# Mutating a minibinder against a bacterial glyoxalase-family protein

A phenylalanine in a loop is the landmark of this site, offering its aromatic ring to the side chains of a binder. It belongs to our target, a bacterial glyoxalase/fosfomycin resistance/dioxygenase domain-containing protein, and the binder is a helical protein of 78 residues. All structures and binding effects here are computed predictions, and nothing has been measured.

Target sequence: MARLSYVIKFVADMDRAVAFYSETFGFAVKMTSPFWSEVDTGETVLALHPASAENPAGSCQLGFNLDDLRGFYEAGKVTFTAPPKEQHGTLLARMLDCEGAQVSLSG

Starting binder: SNSDFSAPPRSREQLREKMKAVYTLDMKLWIYRLDDPESAEEFKEYIIKNAEKLREAAREYGDKEVERQAEELIKELR

The two are predicted to dock like this:
Amino acid sequence: MARLSYVIKFVADMDRAVAFYSETFGFAVKMTSPFWSEVDTGETVLALHPASAENPAGSCQLGFNLDDLRGFYEAGKVTFTAPPKEQHGTLLARMLDCEGAQVSLSG
Amino acid sequence: SNSDFSAPPRSREQLREKMKAVYTLDMKLWIYRLDDPESAEEFKEYIIKNAEKLREAAREYGDKEVERQAEELIKELR
Repeated sequence: MARLSYVIKFVADMDRAVAFYSETFGFAVKMTSPFWSEVDTGETVLALHPASAENPAGSCQLGFNLDDLRGFYEAGKVTFTAPPKEQHGTLLARMLDCEGAQVSLSG
Repeated sequence: SNSDFSAPPRSREQLREKMKAVYTLDMKLWIYRLDDPESAEEFKEYIIKNAEKLREAAREYGDKEVERQAEELIKELR
């Protein structure tokens, strides 16, 4: 089973973006820092990340949580650009979708 | 929500919430290295600095578990 657990939005100005989403929609700010912020939209976390040449302001990356990320990796159905690695009790990985876009996975 | 790292924790509960938030940042450092490797070292130093602040606060509150968590994270990142 998979869930769209977060979306990474790449932004030019972190403080401005945090304020915009929290004030416009009334979302709670889960955390904020110069490097990574999270806004709670209910079912999905809106994560905010500084933009770069490779990830320009306004672009997004989808994030799915899988019940069995290790099994999904071993099934070999997609190309992984970063294999599963455990961080603080959660597996994290990166894959390519059907258009070659990077997709974050957790499980 | 204990999302602001600039202010010291005002209670033992807030100390623990801030330590959980630092763990979240460390998880995101892995992703950050993939998305913005040039800035990842600066993010790492930010995480270390905040873990050091929480270690000192944990000592003041007598919270040995948060103190150990912060010490181990600093050691792993350095």

That phenylalanine is target F35, and the binder's second helix rests against it. The first helix spans target strand residues including M31, W36, L92 and R94, and also meets H88 in a target loop. The binder's N-terminal loop lies beside target M31 and S33. Every mutation below is in the binder, and each variant is made from, and compared with, the best design so far.

## Variant 1: D26->A and I31->F

In the first helix, D26 hydrogen-bonds to target H88, while I31 only grazes target Y6, I8, R94 and S104. Changing them to alanine and phenylalanine is predicted to leave binding about the same, so the starting design stays.

A26 gives up the hydrogen bond, though binder E76 now makes one to target H88. F31 lies against target L92, A93, R94 and S104, while binder L34 loses touch with R94. Gains and losses may cancel.

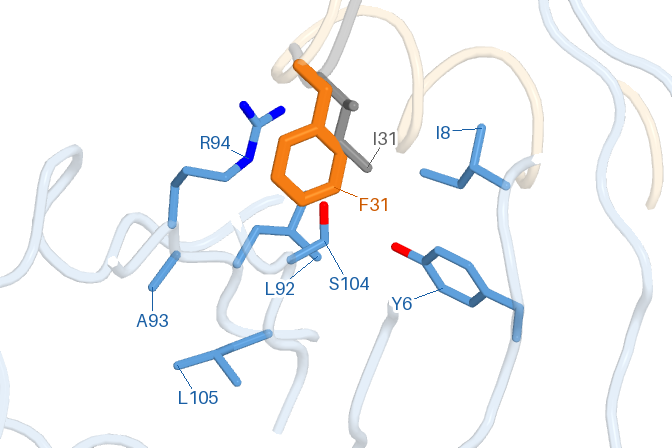
I31->F beside target L92, A93, R94 and S104, with the old side chain gray, the new one orange and target residues blue. Dashes in these pictures mark polar contacts in a single prediction; only those that persist from model to model count as bonds in the text.

## Variant 2: L25->R and L73->I

L25 in the first helix rests on target M31 and W36, and L73 in the third brushes target H88. With arginine and isoleucine in their places, the variant is far less likely to bind, by the model, and is dropped.

The model cannot place this binder reliably, so there are no new contacts to read. A charged arginine would plausibly suit the nonpolar M31 and W36 surface poorly, although this pair does not isolate it.

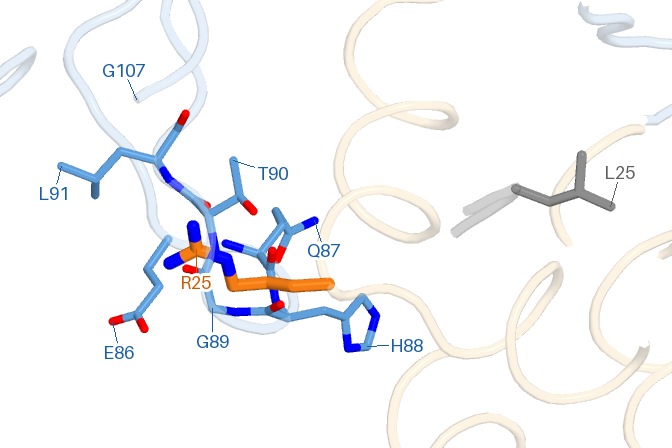
L25->R, with the variant overlaid on the earlier design's pose and target residues including Q87, H88 and T90 drawn.

## Variant 3: D35->P and F43->M

D35, at the end of the first helix, forms a salt bridge with target R94, touches F10 and H49, and makes a backbone hydrogen bond to N55. F43 in the second helix leans on target F35. Substituting proline and methionine is predicted to diminish binding, and neither is kept.

M43 still meets target F35, but P35 loses the aspartate's partners and only skims target S52. Proline removes both a charge and a backbone NH, making it the likelier cause.

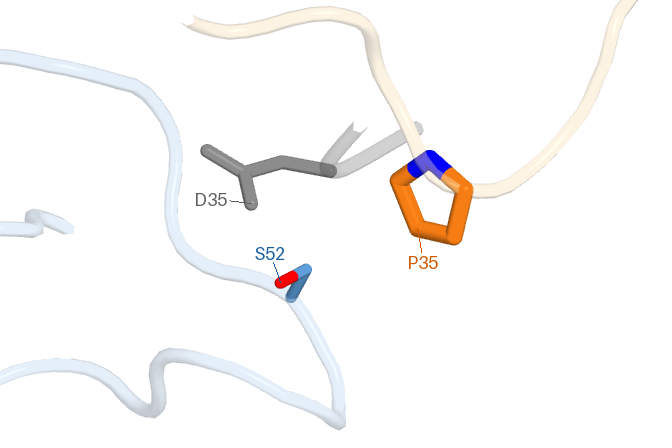
D35->P near target S52, with the old binder overlaid on the new pose.

## Variant 4: F5->V

F5, in the N-terminal loop, lies across target M31 and S33. Valine here is predicted to boost binding greatly, and this variant becomes the best design so far.

V5 still touches target M31, and its backbone now hydrogen-bonds to the backbone of target T32. Binder S3 also reaches target V29. Valine is small, beta-branched and inclined to an extended backbone, so it probably lets the loop settle along the target strand.

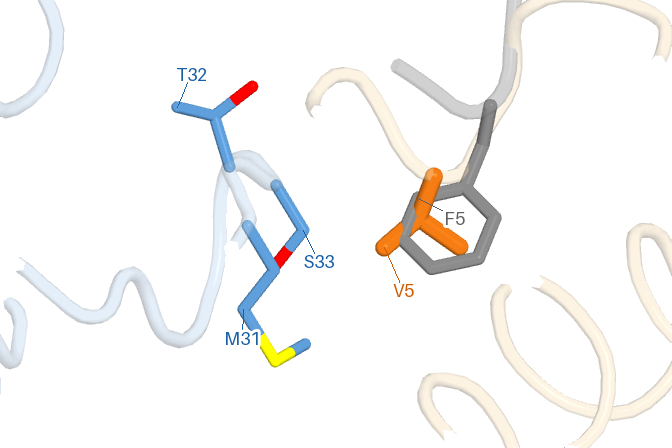
F5->V beside target M31, T32 and S33.

## Variant 5: D26->N and K28->I

These mutations remove charges from the first helix, where D26 hydrogen-bonds to target H88 and K28 lies on target W36. The pair is predicted to be tolerated, without a gain, and is not carried forward.

N26 preserves the hydrogen bond, and I28 the tryptophan contact. Neither interaction appears to depend on charge.

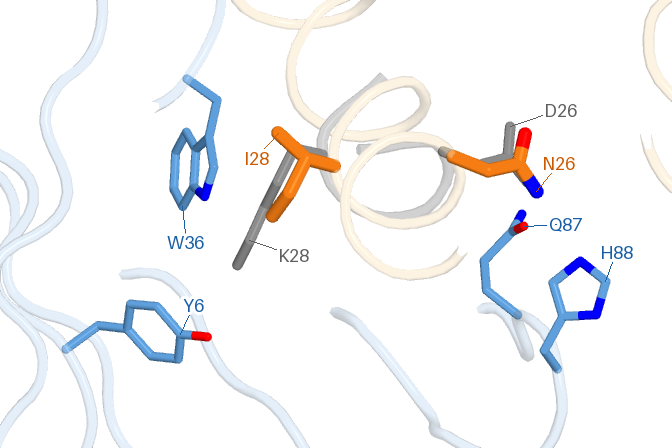
D26->N and K28->I with target Y6, W36, Q87 and H88.

## Variant 6: V5->N

V5 touches target M31 and pairs its backbone with target T32. Replacing it with asparagine is predicted to be severely damaging, so valine stays.

N5 retains the backbone hydrogen bond but loses the methionine contact, so that bond alone seems insufficient. Asparagine is polar and less disposed to form strands, and either property could matter.

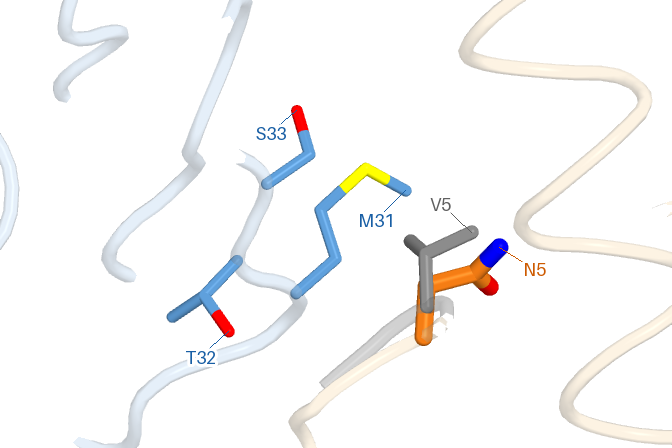
V5->N beside target M31, T32 and S33.

## Variant 7: A21->M and K28->V

Along the first helix, A21 now touches target M31, and K28 rests on target W36. Methionine and valine at these positions are predicted to be advantageous, and both enter the best design so far.

Each new residue keeps its predecessor's partner, while binder M27 loses contact with target Q87. The longer M21 may cover target M31 more fully, and V28 may offer the tryptophan a compact, uncharged surface. The credit belongs to the pair.

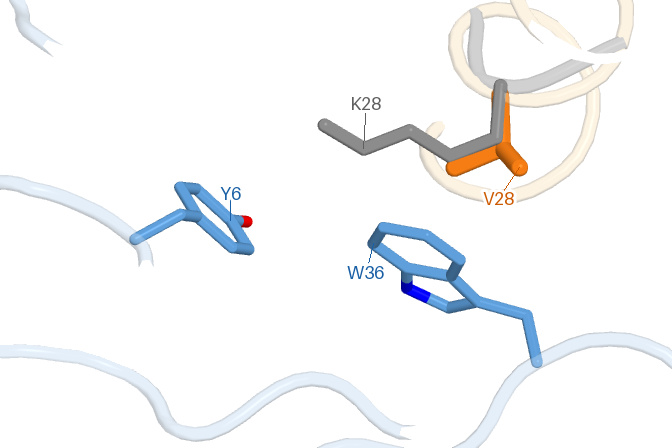
K28->V with target Y6 and W36.

## Variant 8: Y32->H

Y32 in the first helix lies against target F35 and H49 and hydrogen-bonds to the F35 backbone. With histidine, the variant is about as likely to bind, by the model, and tyrosine is retained.

H32 leaves target F35 but touches and hydrogen-bonds to target H49, and binder D35 gains a hydrogen bond to target N55. These polar contacts may compensate for the loss.

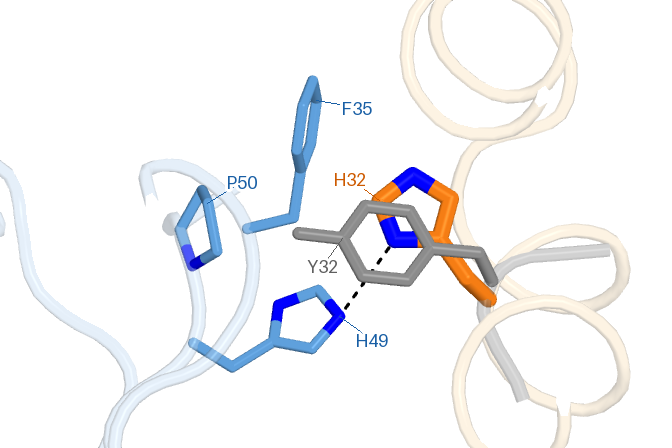
Y32->H among target F35, H49 and P50.

## Variant 9: D35->L and Y46->M

D35 holds the salt bridge to target R94, and Y46 in the second helix covers target S33, P34 and F35. Exchanging them for leucine and methionine is predicted to be damaging, and the variant is set aside.

L35 touches target F10 and H49 and makes a backbone hydrogen bond to N55, but cannot form the salt bridge. M46 misses target P34. Both variants lacking D35 fare worse, which suggests that its charge matters, though each carries a second mutation.

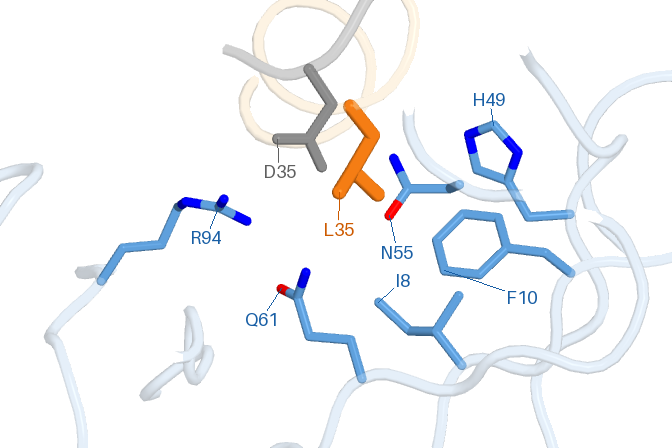
D35->L with target F10, H49, N55 and R94.

## Variant 10: E42->N and F43->Q

E42 and F43, neighbors in the second helix, both contact target F35. Turning them into amides is predicted to have little effect on binding, and the best design so far is unchanged.

N42 and Q43 both still meet the target ring. Apparently it does not require an aromatic partner at binder position 43.

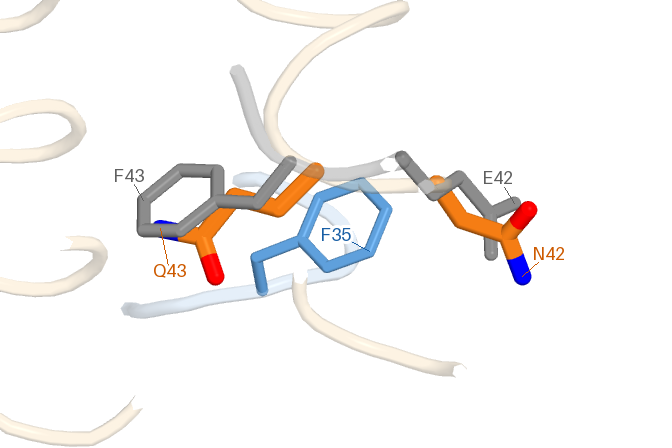
E42->N and F43->Q around target F35.

## Variant 11: Y23->S

The ring of Y23, in the first helix, sits against target H88. Shrinking it to serine is predicted to be tolerated, though the mutation is not adopted.

S23 hardly reaches the histidine, and no other contact shifts. The tyrosine contact therefore seems to contribute little.

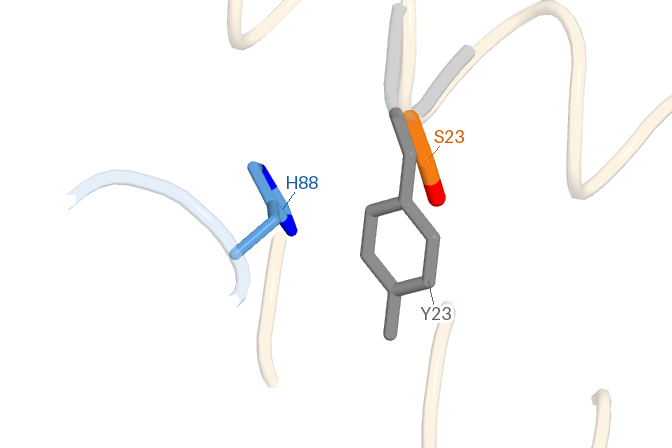
Y23->S beside target H88.

## Variant 12: L25->V and L73->I

L25 rests on target M31 and W36, while L73 is at the fringe of target H88. Valine and isoleucine leave the design neither more nor less likely to bind, by the model, and both leucines stay.

V25 keeps only a light touch on target M31, and I73 remains marginal. Since variant 2 also contains L73->I, its predicted loss probably comes from the arginine. Position 25 seems to accept a smaller nonpolar residue more readily than a long, charged one.

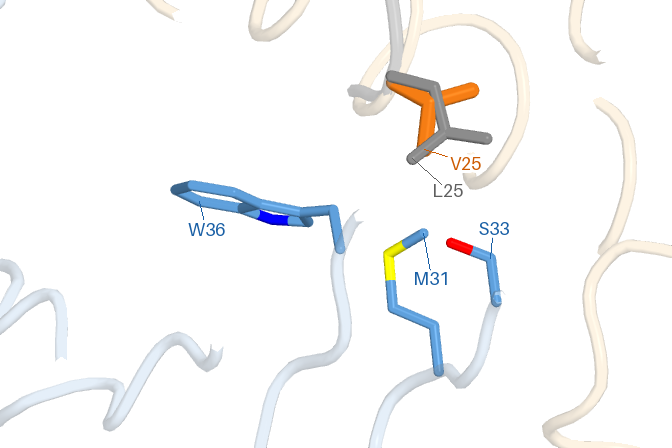
L25->V with target M31, S33 and W36.

## Variant 13: S39->A and F43->L

In the second helix, S39 just reaches target F35, and F43 presses against it. Together, alanine and leucine are predicted to boost binding, giving a new best design so far.

A39 and L43 meet the ring much as their predecessors do, so the contacts do not explain the gain. Alanine may stabilize the helix, or leucine may fit more comfortably. Binder V5 also loses its contact with target M31, suggesting that valine's value goes beyond that contact.

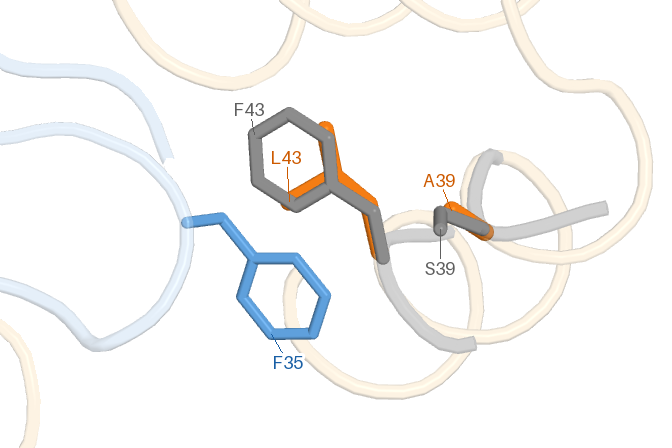
F43->L and S39->A around target F35.

## Variant 14: D4->I

D4, in the N-terminal loop, makes only glancing contact with target T32. Isoleucine is predicted to be neutral for binding and is not kept.

I4 is similarly peripheral, which may be why its chemistry matters so little. Elsewhere, binder V5 regains target M31 while binder L34 loses target R94.

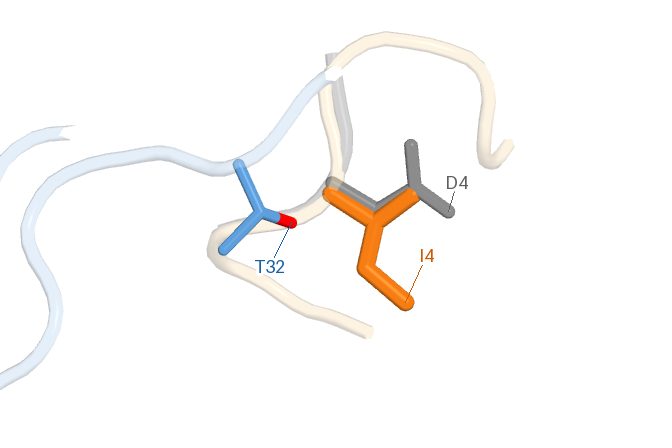
D4->I beside target T32.

## Variant 15: S3->N and R16->Q

S3 in the loop touches target V29 and M31 and pairs its backbone with T32. R16 in the first helix has no lasting target contact. Asparagine and glutamine here are predicted to be tolerated, and the best design so far stands.

N3 keeps the backbone pairing, trades target M31 for K30 and hydrogen-bonds to the V29 backbone. Q16 stays clear of the target. The added bond may do little more than replace one with water.

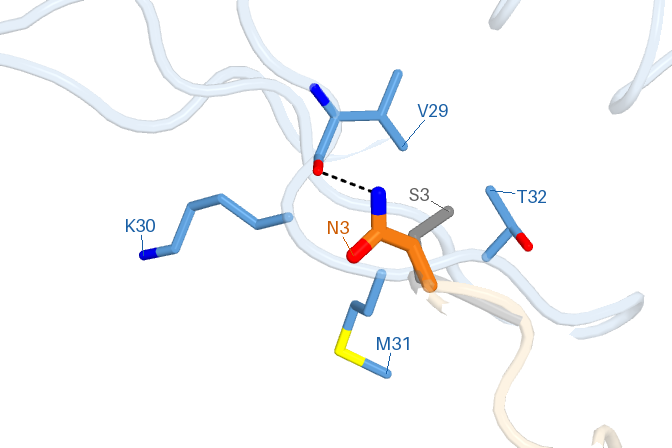
S3->N along target V29, K30, M31 and T32.

## Variant 16: D4->H and E42->I

D4 skims target T32, and E42 lies against target F35. Histidine and isoleucine in their places are predicted to leave binding essentially unchanged, so neither is adopted.

H4 sits more closely on target T32 and I42 keeps the F35 contact, while binder S3 loses target M31. Neither acidic side chain appears essential.

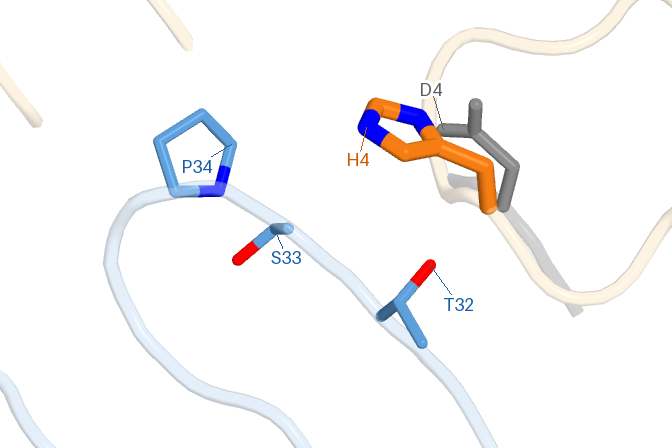
D4->H with target T32, S33 and P34.

## What this target wants from a binder

The best design overall is variant 13, carrying F5->V, A21->M, K28->V, S39->A and F43->L. By the model, it is far more likely to bind than the start, and its interface is predicted with confidence.

Final binder: SNSDVSAPPRSREQLREKMKMVYTLDMVLWIYRLDDPEAAEELKEYIIKNAEKLREAAREYGDKEVERQAEELIKELR

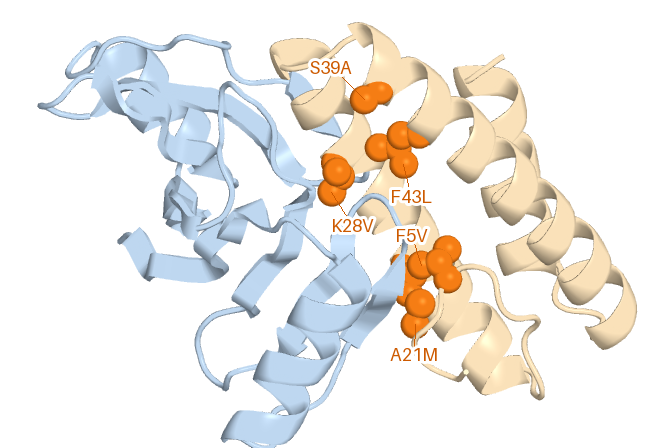
The whole final complex, with the target pale blue, the binder pale orange and side chains that differ from the start as orange spheres.

The predictions favor an N-terminal loop whose backbone pairs with target T32 through binder positions 3 and 5. Valine at position 5 is the clearest preference, far ahead of phenylalanine or asparagine.

In the first helix, they favor nonpolar side chains over the target's strands: binder M21 and L25 on target M31, and binder V28 on target W36, with positions 21 and 28 improving as a pair. Binder W30, never varied, covers target A82, L92 and A93, and an acidic D35 appears to suit target R94. Around target F35, the favored second helix combines A39 with L43 and retains Y46.

Binder positions 3, 4, 23, 26, 31, 32 and 42 tolerate the substitutions tried. The predictions argue against a bulky or polar residue at position 5 and, less directly, against arginine at position 25 or giving up the salt bridge at position 35.